The target was 5-carboxymethyl-2-hydroxymuconate isomerase from Pseudomonadota.

Target sequence: MPHCIIHYARPLASRVPPEQLVQTVYASALASGLFQGQDIKTRALAFEDYQTGEQQQDFIHVEVRLLSGRTLEQRTALSRHVMDALLALGQQDISLTVQISEMERNSYSKHVS

Starting minibinder sequence: GLRRLSPEERRRDRLARRALRRWFARQGFTRQQTRNILRMLRRHGLTWDEFHRRLFGPNATYQ

Computed backbone of the complex, before any changes:
């Protein structure tokens, strides 16, 4: 069950509403074909304090936490899906990064009602 | 790359594209952003009809 966690620079919100970030990342995870839509959990958190290199840039960082069992090729393709979706937002002067990380299956718990 | 689509698959794909454009507009996406996202889906080999089914379910109409 993937958790898509979006960290972004607060000033970016005036250029890209946070709900659009959530929808964009959700759409990319759905498009990957690795997950059922009902299982994709996407959320965003703004950062007020950050440093992005020598000149301050707005940023978006997406971590997709998924259960173990996917191959490196599948995880690499997922990373490209997410990055391409972020690029589709058409923003300039921005730092974009995507990380795929595995969660241990045997310690993961889920309940939906 | 995208596999070749049948005439009927292309017809559904056009309907799905229109529905997705409306949905993105309701979410506040510009027309250019929407176009970029739809192009991204195709670059990854996903038809718009298939994405529409994943997003709205297999029985959804093209609204």
């Amino acid at each position: 069950m993937p958790h898509c966690i979006i960290h972004y620079a607060r000033p970016l919100a005036s250029r890209v509403p946070p709900e659009q970030l959530v929808q964009t990342v959700y759409a990319s995870a759905l498009a990957s074909g690795l997950f059922q839509g009902q299982d994709i959990k996407t959320r965003a958190l703004a950062f007020e304090d950050y440093q992005t290199g020598e000149q301050q840039q707005d940023f978006i960082h997406v971590e997709v936490r998924l259960l173990s069992g996917r191959t490196l090729e599948q995880r690499t393709a997922l990373s490209r899906h997410v990055m391409d979706a972020l690029l589709a937002l058409g923003q300039q002067d921005i730092s974009l990064t995507v990380q795929i990380s595995e969660m241990e299956r045997n310690s993961y718990s889920k309940h939906v009602s | 790359g995208l596999r070749r689509l049948s005439p009927e698959e292309r017809r559904r794909d056009r309907l799905a594209r229109r529905a997705l454009r409306r949905w993105f507009a309701r979410q506040g996406f510009t027309r250019q952003q929407t176009r970029n996202i739809l192009r991204m889906l195709r670059r990854h080999g996903l038809t718009w009809d298939e994405f529409h089914r994943r997003l709205f379910g297999p029985n959804a109409t093209y609204q």

All structures and outcomes described here were computed, and none was verified by experiment.

## Mutant 1: I37M

The edit I37M, in the binder's second helix, was predicted to be strongly beneficial. The starting design could not be placed reliably on the target, so Ile37 had no contacts to compare. The mutant adopted a defined position, with Met37 resting against target Ala85 and Ala88. Methionine is unbranched and reaches farther than isoleucine, which may have let it cover the shallow nonpolar surface of these small residues. This mutant became the running best.

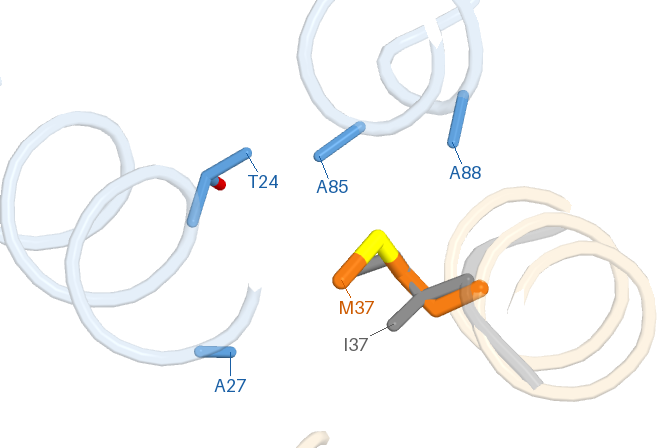
The I37M edit, with the old side chain in gray, the new one in orange, and target Thr24, Ala27, Ala85 and Ala88 in blue. Only one of the repeated predictions is pictured each time, with dashes for its possible hydrogen bonds; a bond that most other predictions lack is treated as absent in the text.

## Mutant 2: F51M

In the binder's third helix, F51M was predicted to be deleterious. Phe51 had lain against target Ala27, Leu30 and Ala31, whereas the methionine mutant had no dependable binding mode. Methionine preserves hydrophobicity, so the loss suggested that this patch also needed the broad, rigid face of the ring. Phe51 was retained.

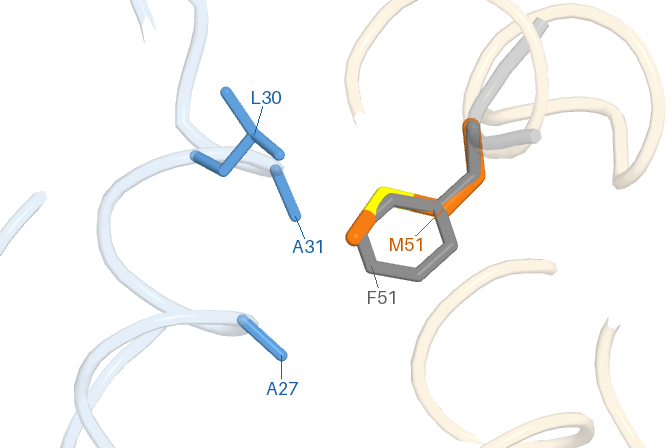
The F51M edit beside target Ala27, Leu30 and Ala31.

## Mutant 3: L41R

A strongly deleterious effect was predicted for L41R, in the second helix. Binder Leu41 had only grazed target Ala31, yet with arginine there the placement of the whole binder became uncertain. So slight a contact did not explain so large a loss. A long, charged side chain may have been hard to accommodate near the nonpolar patch, or may have disturbed the binder's own packing. The edit was discarded.

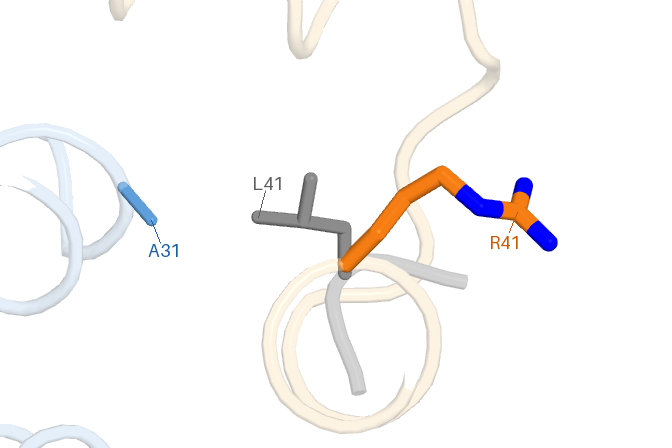
The L41R mutant superimposed on the earlier design's pose, with target Ala31.

## Mutant 4: F51V

The edit F51V was predicted to be strongly deleterious. The binder's phenylalanine had covered target Ala27, Leu30 and Ala31, and with valine no reliable complex emerged. Being short and branched close to the backbone, valine probably could not span this patch, which would also explain why it cost more than the longer methionine. The running best was unchanged.

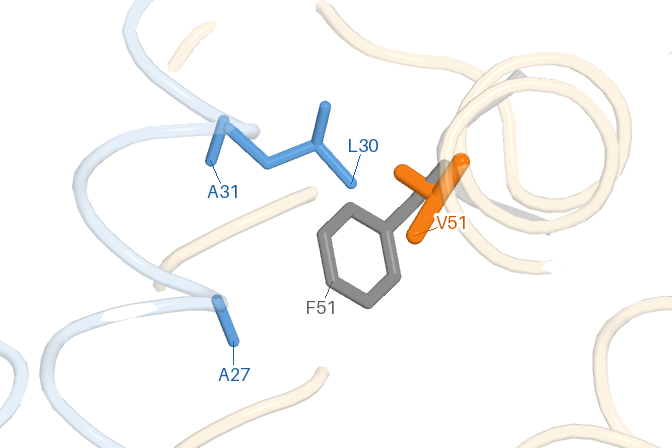
The F51V edit with target Ala27, Leu30 and Ala31.

## Mutant 5: L55E

For L55E, in the third helix, the prediction was strongly deleterious. Binder Leu55, one turn beyond Phe51, had shared the contact with target Leu30, while the glutamate mutant found no settled position. Placing a carboxylate against leucine would strip it of water without offering a polar partner, a likely reason for the loss. Leu55 was kept.

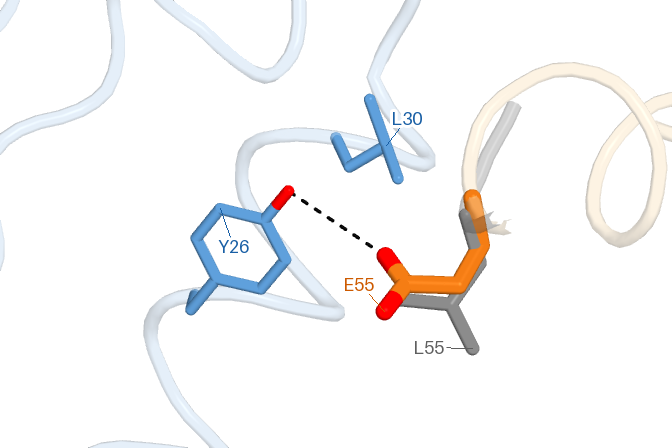
The L55E edit near target Tyr26 and Leu30.

## Mutant 6: R54N

The neighboring edit R54N was predicted to be strongly deleterious. Binder Arg54 had packed against target Leu30 and donated hydrogen bonds to the backbone of Leu30 and Ala31. With asparagine, the binder could no longer be docked with confidence. Asparagine is much shorter and uncharged, so lost reach toward Leu30, lost positive charge or both may have been responsible. The edit was not carried forward.

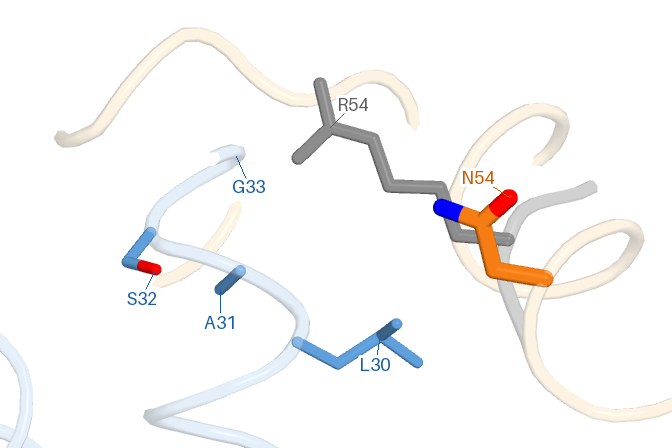
The R54N edit alongside target Leu30, Ala31, Ser32 and Gly33.

## Mutant 7: H44Q

In the second helix, H44Q was predicted to be deleterious. Binder His44 had rested against target Arg80 and His81 and formed hydrogen bonds with His81 and Asp84. Glutamine preserved the hydrogen bonding and the packing against His81, but not the contact with Arg80. The amide thus appeared to reproduce the polar role of the imidazole without matching its packing surface. His44 stayed in place.

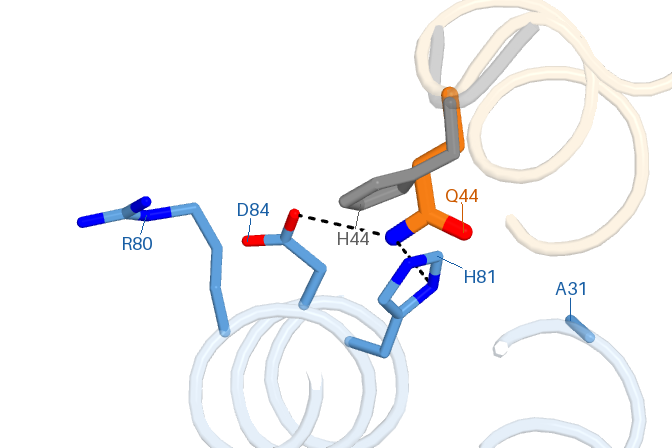
The H44Q edit with target Ala31, Arg80, His81 and Asp84.

## Mutant 8: Q33E

The edit Q33E, also in the second helix, was predicted to be neutral. Binder Gln33 had hydrogen-bonded to target Gln20 and to the backbone of target Leu89, against which it also packed. Glutamate kept only the bond to Gln20, consistent with a carboxylate that can accept hydrogen bonds but cannot donate them. The contacts from this position to Leu89 therefore seemed dispensable. The running best kept Gln33.

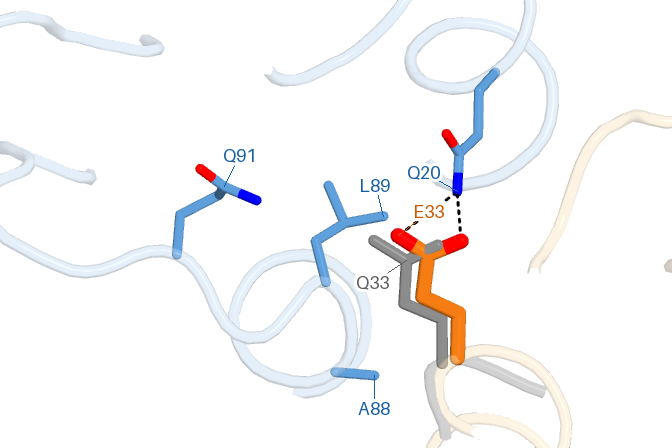
The Q33E edit among target Gln20, Ala88, Leu89 and Gln91.

## Mutant 9: F29Y

A beneficial effect was predicted for F29Y, in the loop between the binder's first and second helices. Phe29 had packed against target Gln20 and Thr24. Tyr29 packed against Gln20 and Leu89, and formed hydrogen bonds with the Thr24 side chain and the backbone of Gln20 and Thr24. Nearby, target Gln20 gained a hydrogen bond with the backbone of binder Gly28 and lost the one with binder Gln33. Tyrosine probably suited this partly polar site because it added a hydroxyl while keeping the aromatic ring. The running best now carried I37M and F29Y.

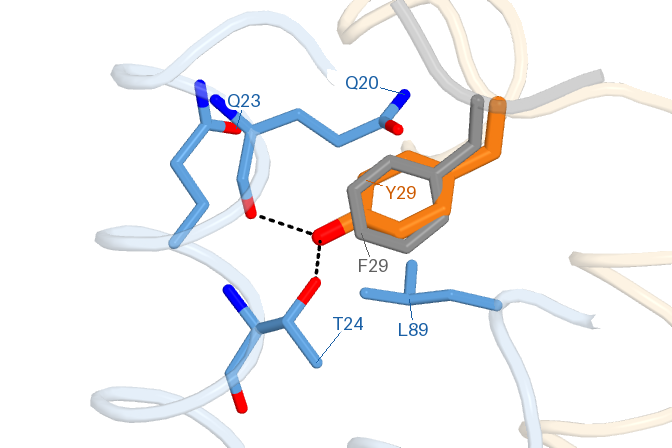
The F29Y edit with target Gln20, Gln23, Thr24 and Leu89.

## Mutant 10: L15E

In the binder's first helix, L15E was predicted to be neutral. Neither leucine nor glutamate made persistent contact with the target. The same substitution had been very costly at binder position 55, and the contrast suggested that a new charge was easier to tolerate away from the interface. The edit was not adopted.

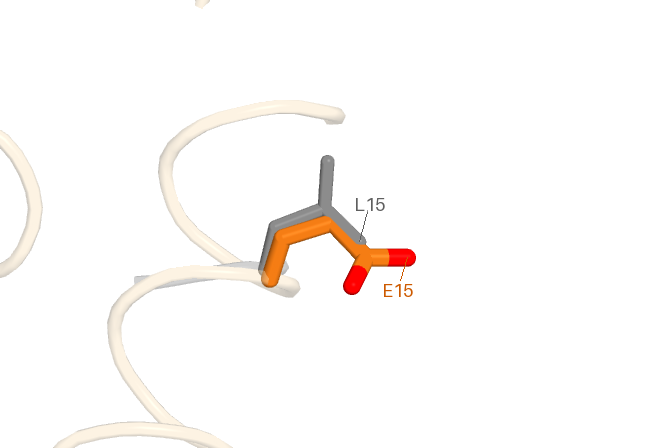
The L15E edit, with no target residue near enough to be drawn.

## Mutant 11: F51I

The prediction for F51I was strongly deleterious. In the running best, binder Phe51 still covered target Ala27, Leu30 and Ala31, but the isoleucine mutant lacked a well-defined interface. Isoleucine is very hydrophobic but shares the branching of valine, so the result again pointed to shape and reach as requirements at this patch. The edit was rejected.

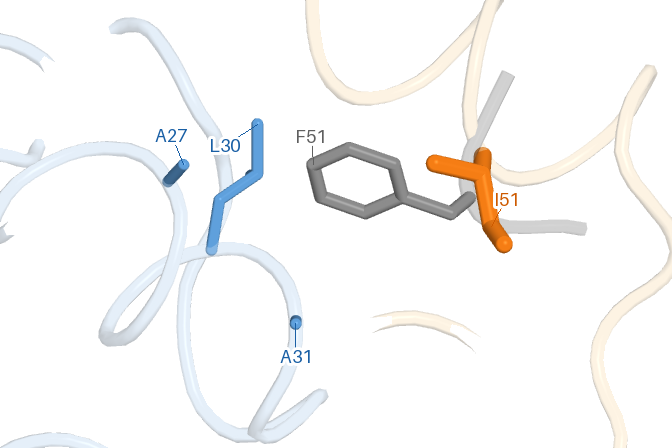
The F51I edit next to target Ala27, Leu30 and Ala31.

## Mutant 12: F51V

Applied this time to the design containing Tyr29, F51V was again predicted to be strongly deleterious. The packing of binder Phe51 against target Ala27, Leu30 and Ala31 gave way to an uncertain placement. The hydrogen bonds gained in the binder's loop apparently could not compensate for removing the ring, and the running best stood.

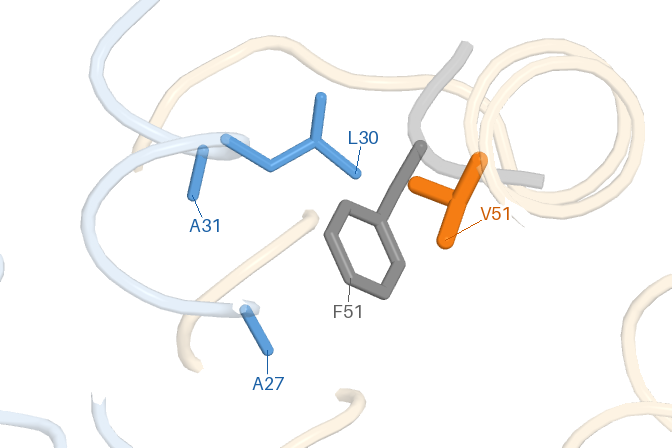
The F51V edit, shown with target Ala27, Leu30 and Ala31.

## Mutant 13: L55P

The edit L55P was predicted to be strongly deleterious. Binder Leu55 had leaned on target Leu30, and the proline mutant could not be positioned reliably. Proline lacks both the reach of leucine and the backbone amide hydrogen used in helical bonding. It may therefore have removed a nonpolar contact and also distorted the helix bearing binder Phe51 and Arg54. Leucine was retained.

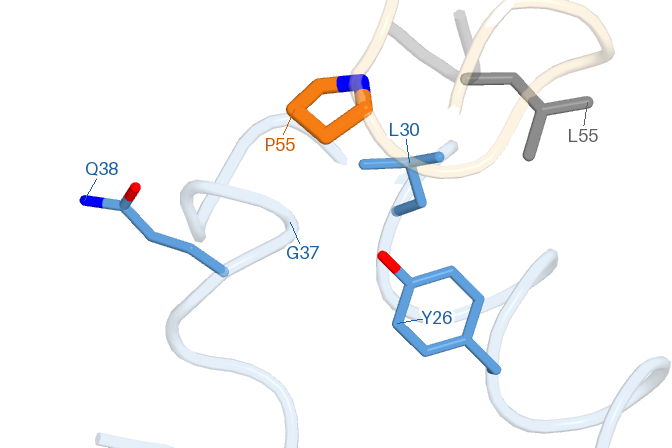
The L55P mutant overlaid on the earlier design's pose, with target Tyr26, Leu30, Gly37 and Gln38.

## Mutant 14: R54K

A neutral outcome was predicted for R54K. Lysine maintained the packing against target Leu30 but lacked the hydrogen bonds that binder Arg54 had made to the backbone of Leu30 and Ala31. Taken with the asparagine result, this suggested that a long, positively charged side chain mattered more than those bonds, although length and charge were not separated. Arg54 remained in the running best.

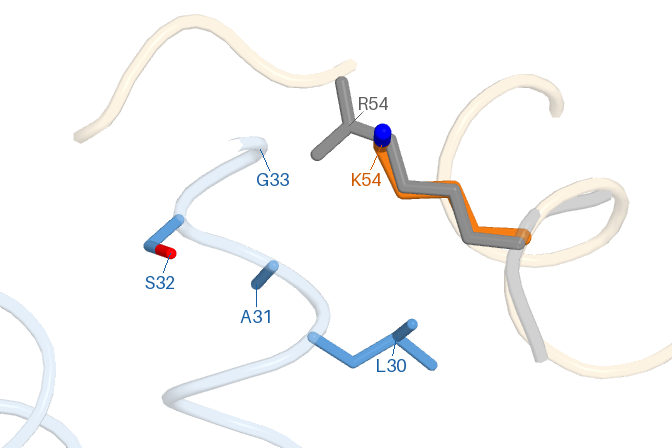
The R54K edit beside target Leu30, Ala31, Ser32 and Gly33.

## Mutant 15: Q27T

In the first helix, Q27T was predicted to be strongly beneficial. Binder Gln27 had touched only target Gln23. Thr27 packed against target Glu19, Gln20 and Gln23, hydrogen-bonded to Gln23, and bonded through its backbone to Gln20. One turn away, binder Trp23 gained a backbone hydrogen bond to target Gln23 and packing against target Tyr26 and Ala27, while binder Tyr29 lost its bond to the backbone of target Thr24.

The shorter side chain thus gave a broader interface. A plausible reading was that compact threonine let the first helix settle closer to the target while still offering a polar group. The edit joined I37M and F29Y in the running best.

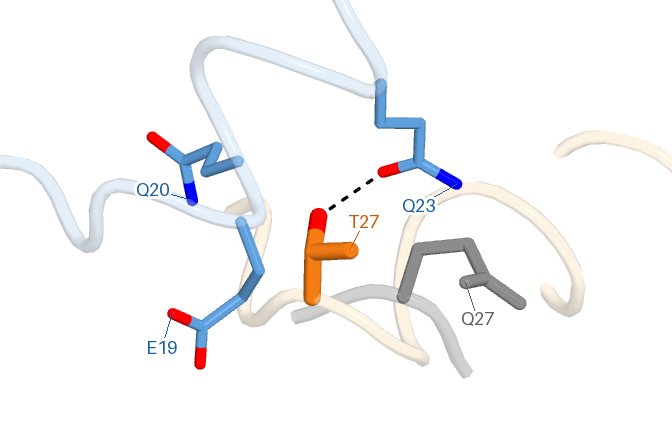
The Q27T edit with target Glu19, Gln20 and Gln23.

## Mutant 16: T27F

At the same position, T27F was predicted to be deleterious. Phenylalanine kept the packing against target Glu19 and Gln23 and the backbone bond to Gln20, but lost the packing against Gln20 and the hydrogen bond to Gln23. Binder Trp23 also gave up its backbone bond to target Gln23 and its contacts with Tyr26 and Ala27. Bonds gained from binder Tyr29 to the backbone of target Gln20 and Thr24 did not make up the difference. The bulky ring may have held the helix away, as glutamine seemed to have done. Thr27 was kept.

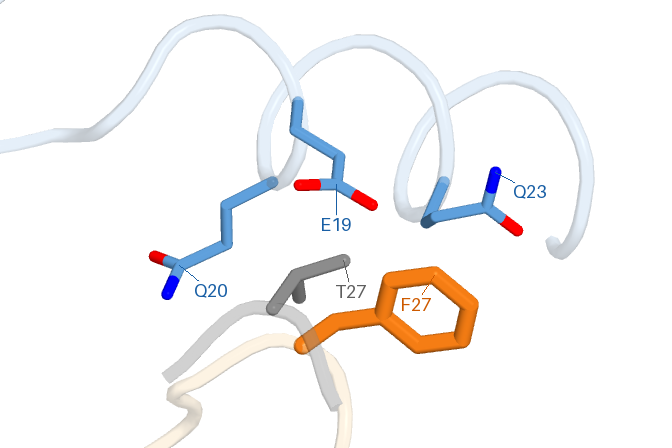
The T27F edit near target Glu19, Gln20 and Gln23.

## Mutant 17: L46K

For L46K, in the loop between the second and third helices, the predicted effect was deleterious. Binder Leu46 had sat against target Ala31, which lysine only brushed. Farther away, binder Trp23 lost its backbone bond to target Gln23 and its contact with Tyr26, while binder Tyr29 gained packing against Gln23 and bonds to the backbone of target Gln20 and Thr24. Lysine probably covered the alanine less well, and the distant changes suggested a small shift of the whole binder. The edit was dropped.

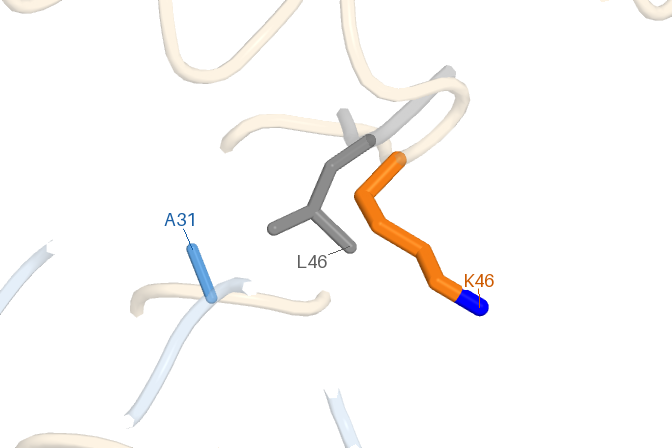
The L46K edit with target Ala31.

## Mutant 18: F51P

A strongly deleterious outcome was predicted for F51P. Without the phenyl ring that had spanned target Ala27, Leu30 and Ala31, the binder had no trustworthy docking position. Proline offered little surface for this patch and may also have disrupted the third helix. As with every other substitution here, the running best was left as it was.

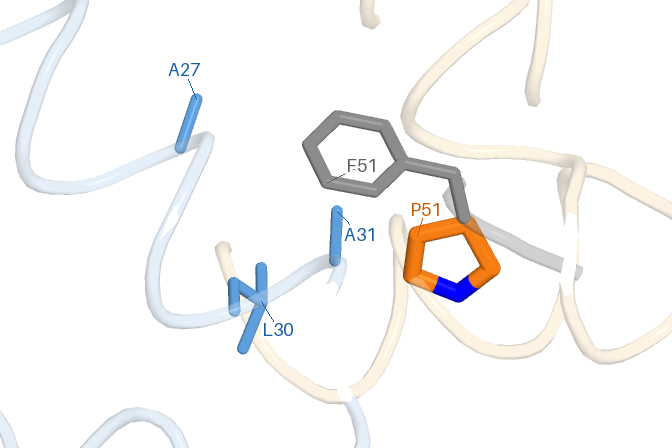
The F51P edit alongside target Ala27, Leu30 and Ala31.

## Mutant 19: H44D

The edit H44D was predicted to be deleterious. Aspartate kept the packing and hydrogen bond with target His81, but lost the contacts that binder His44 had made with Arg80 and Asp84. Elsewhere, binder Trp23 lost contact with target Tyr26, and binder Tyr29 gained packing against target Gln23 and bonds to the backbone of Gln20 and Thr24. Repulsion from target Asp84 may have contributed, but uncharged glutamine had also been unfavorable, so loss of the ring and its Arg80 contact was the simpler shared explanation. His44 was retained.

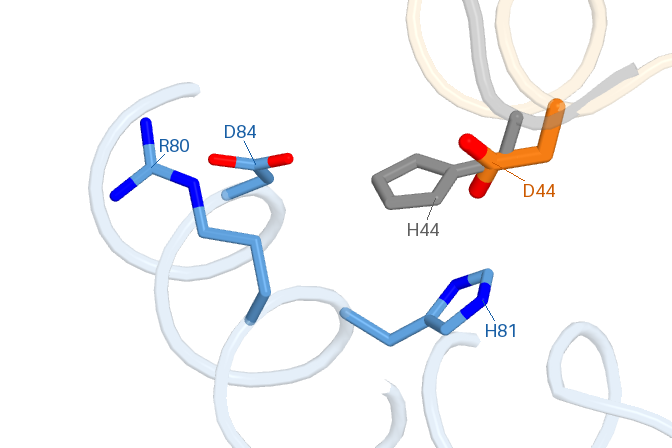
The H44D edit with target Arg80, His81 and Asp84.

## Final design

The best design overall was mutant 15, which combined Q27T, F29Y and I37M. It was predicted to be far better than the starting design, and its interface was modelled with confidence.

Final sequence: GLRRLSPEERRRDRLARRALRRWFARTGYTRQQTRNMLRMLRRHGLTWDEFHRRLFGPNATYQ

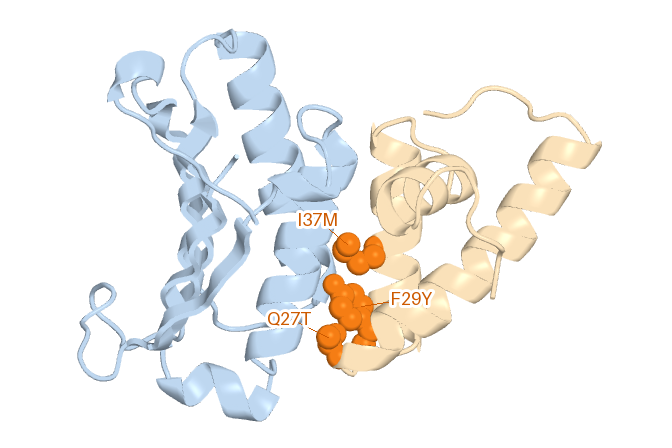
The whole final complex, with the target in pale blue, the binder in pale orange and the side chains that differ from the start as orange spheres.

## What the predictions favored

The predictions favored close nonpolar coverage of target Ala27, Leu30 and Ala31. This came from phenylalanine at binder position 51, supported by leucines at 46 and 55 and by a long, positively charged residue at 54, either arginine or lysine.

At the more polar end of that target helix, around Glu19, Gln20, Gln23 and Thr24, they favored side chains that combined packing with hydrogen bonding: a compact threonine at binder position 27 and tyrosine at 29. In this arrangement, the backbone of binder Gly28 bonded to target Gln20, and binder Trp23 reached target Tyr26 and Ala27.

Along the target helix spanning Arg80 to Leu89, the preferred binder residues were a flexible, nonpolar methionine at 37 and a histidine at 44 that both packed and hydrogen-bonded. Binder Asn36 and Met40 also met this helix but, like Trp23 and Gly28, were never varied. Binder positions 15 and 33 tolerated glutamate without gain.

The predictions disfavored aliphatic replacements for binder Phe51, proline in the third helix, a short neutral residue at 54, a long or bulky one at 27, glutamine or aspartate at 44, and charged residues in place of the leucines at 41, 46 and 55.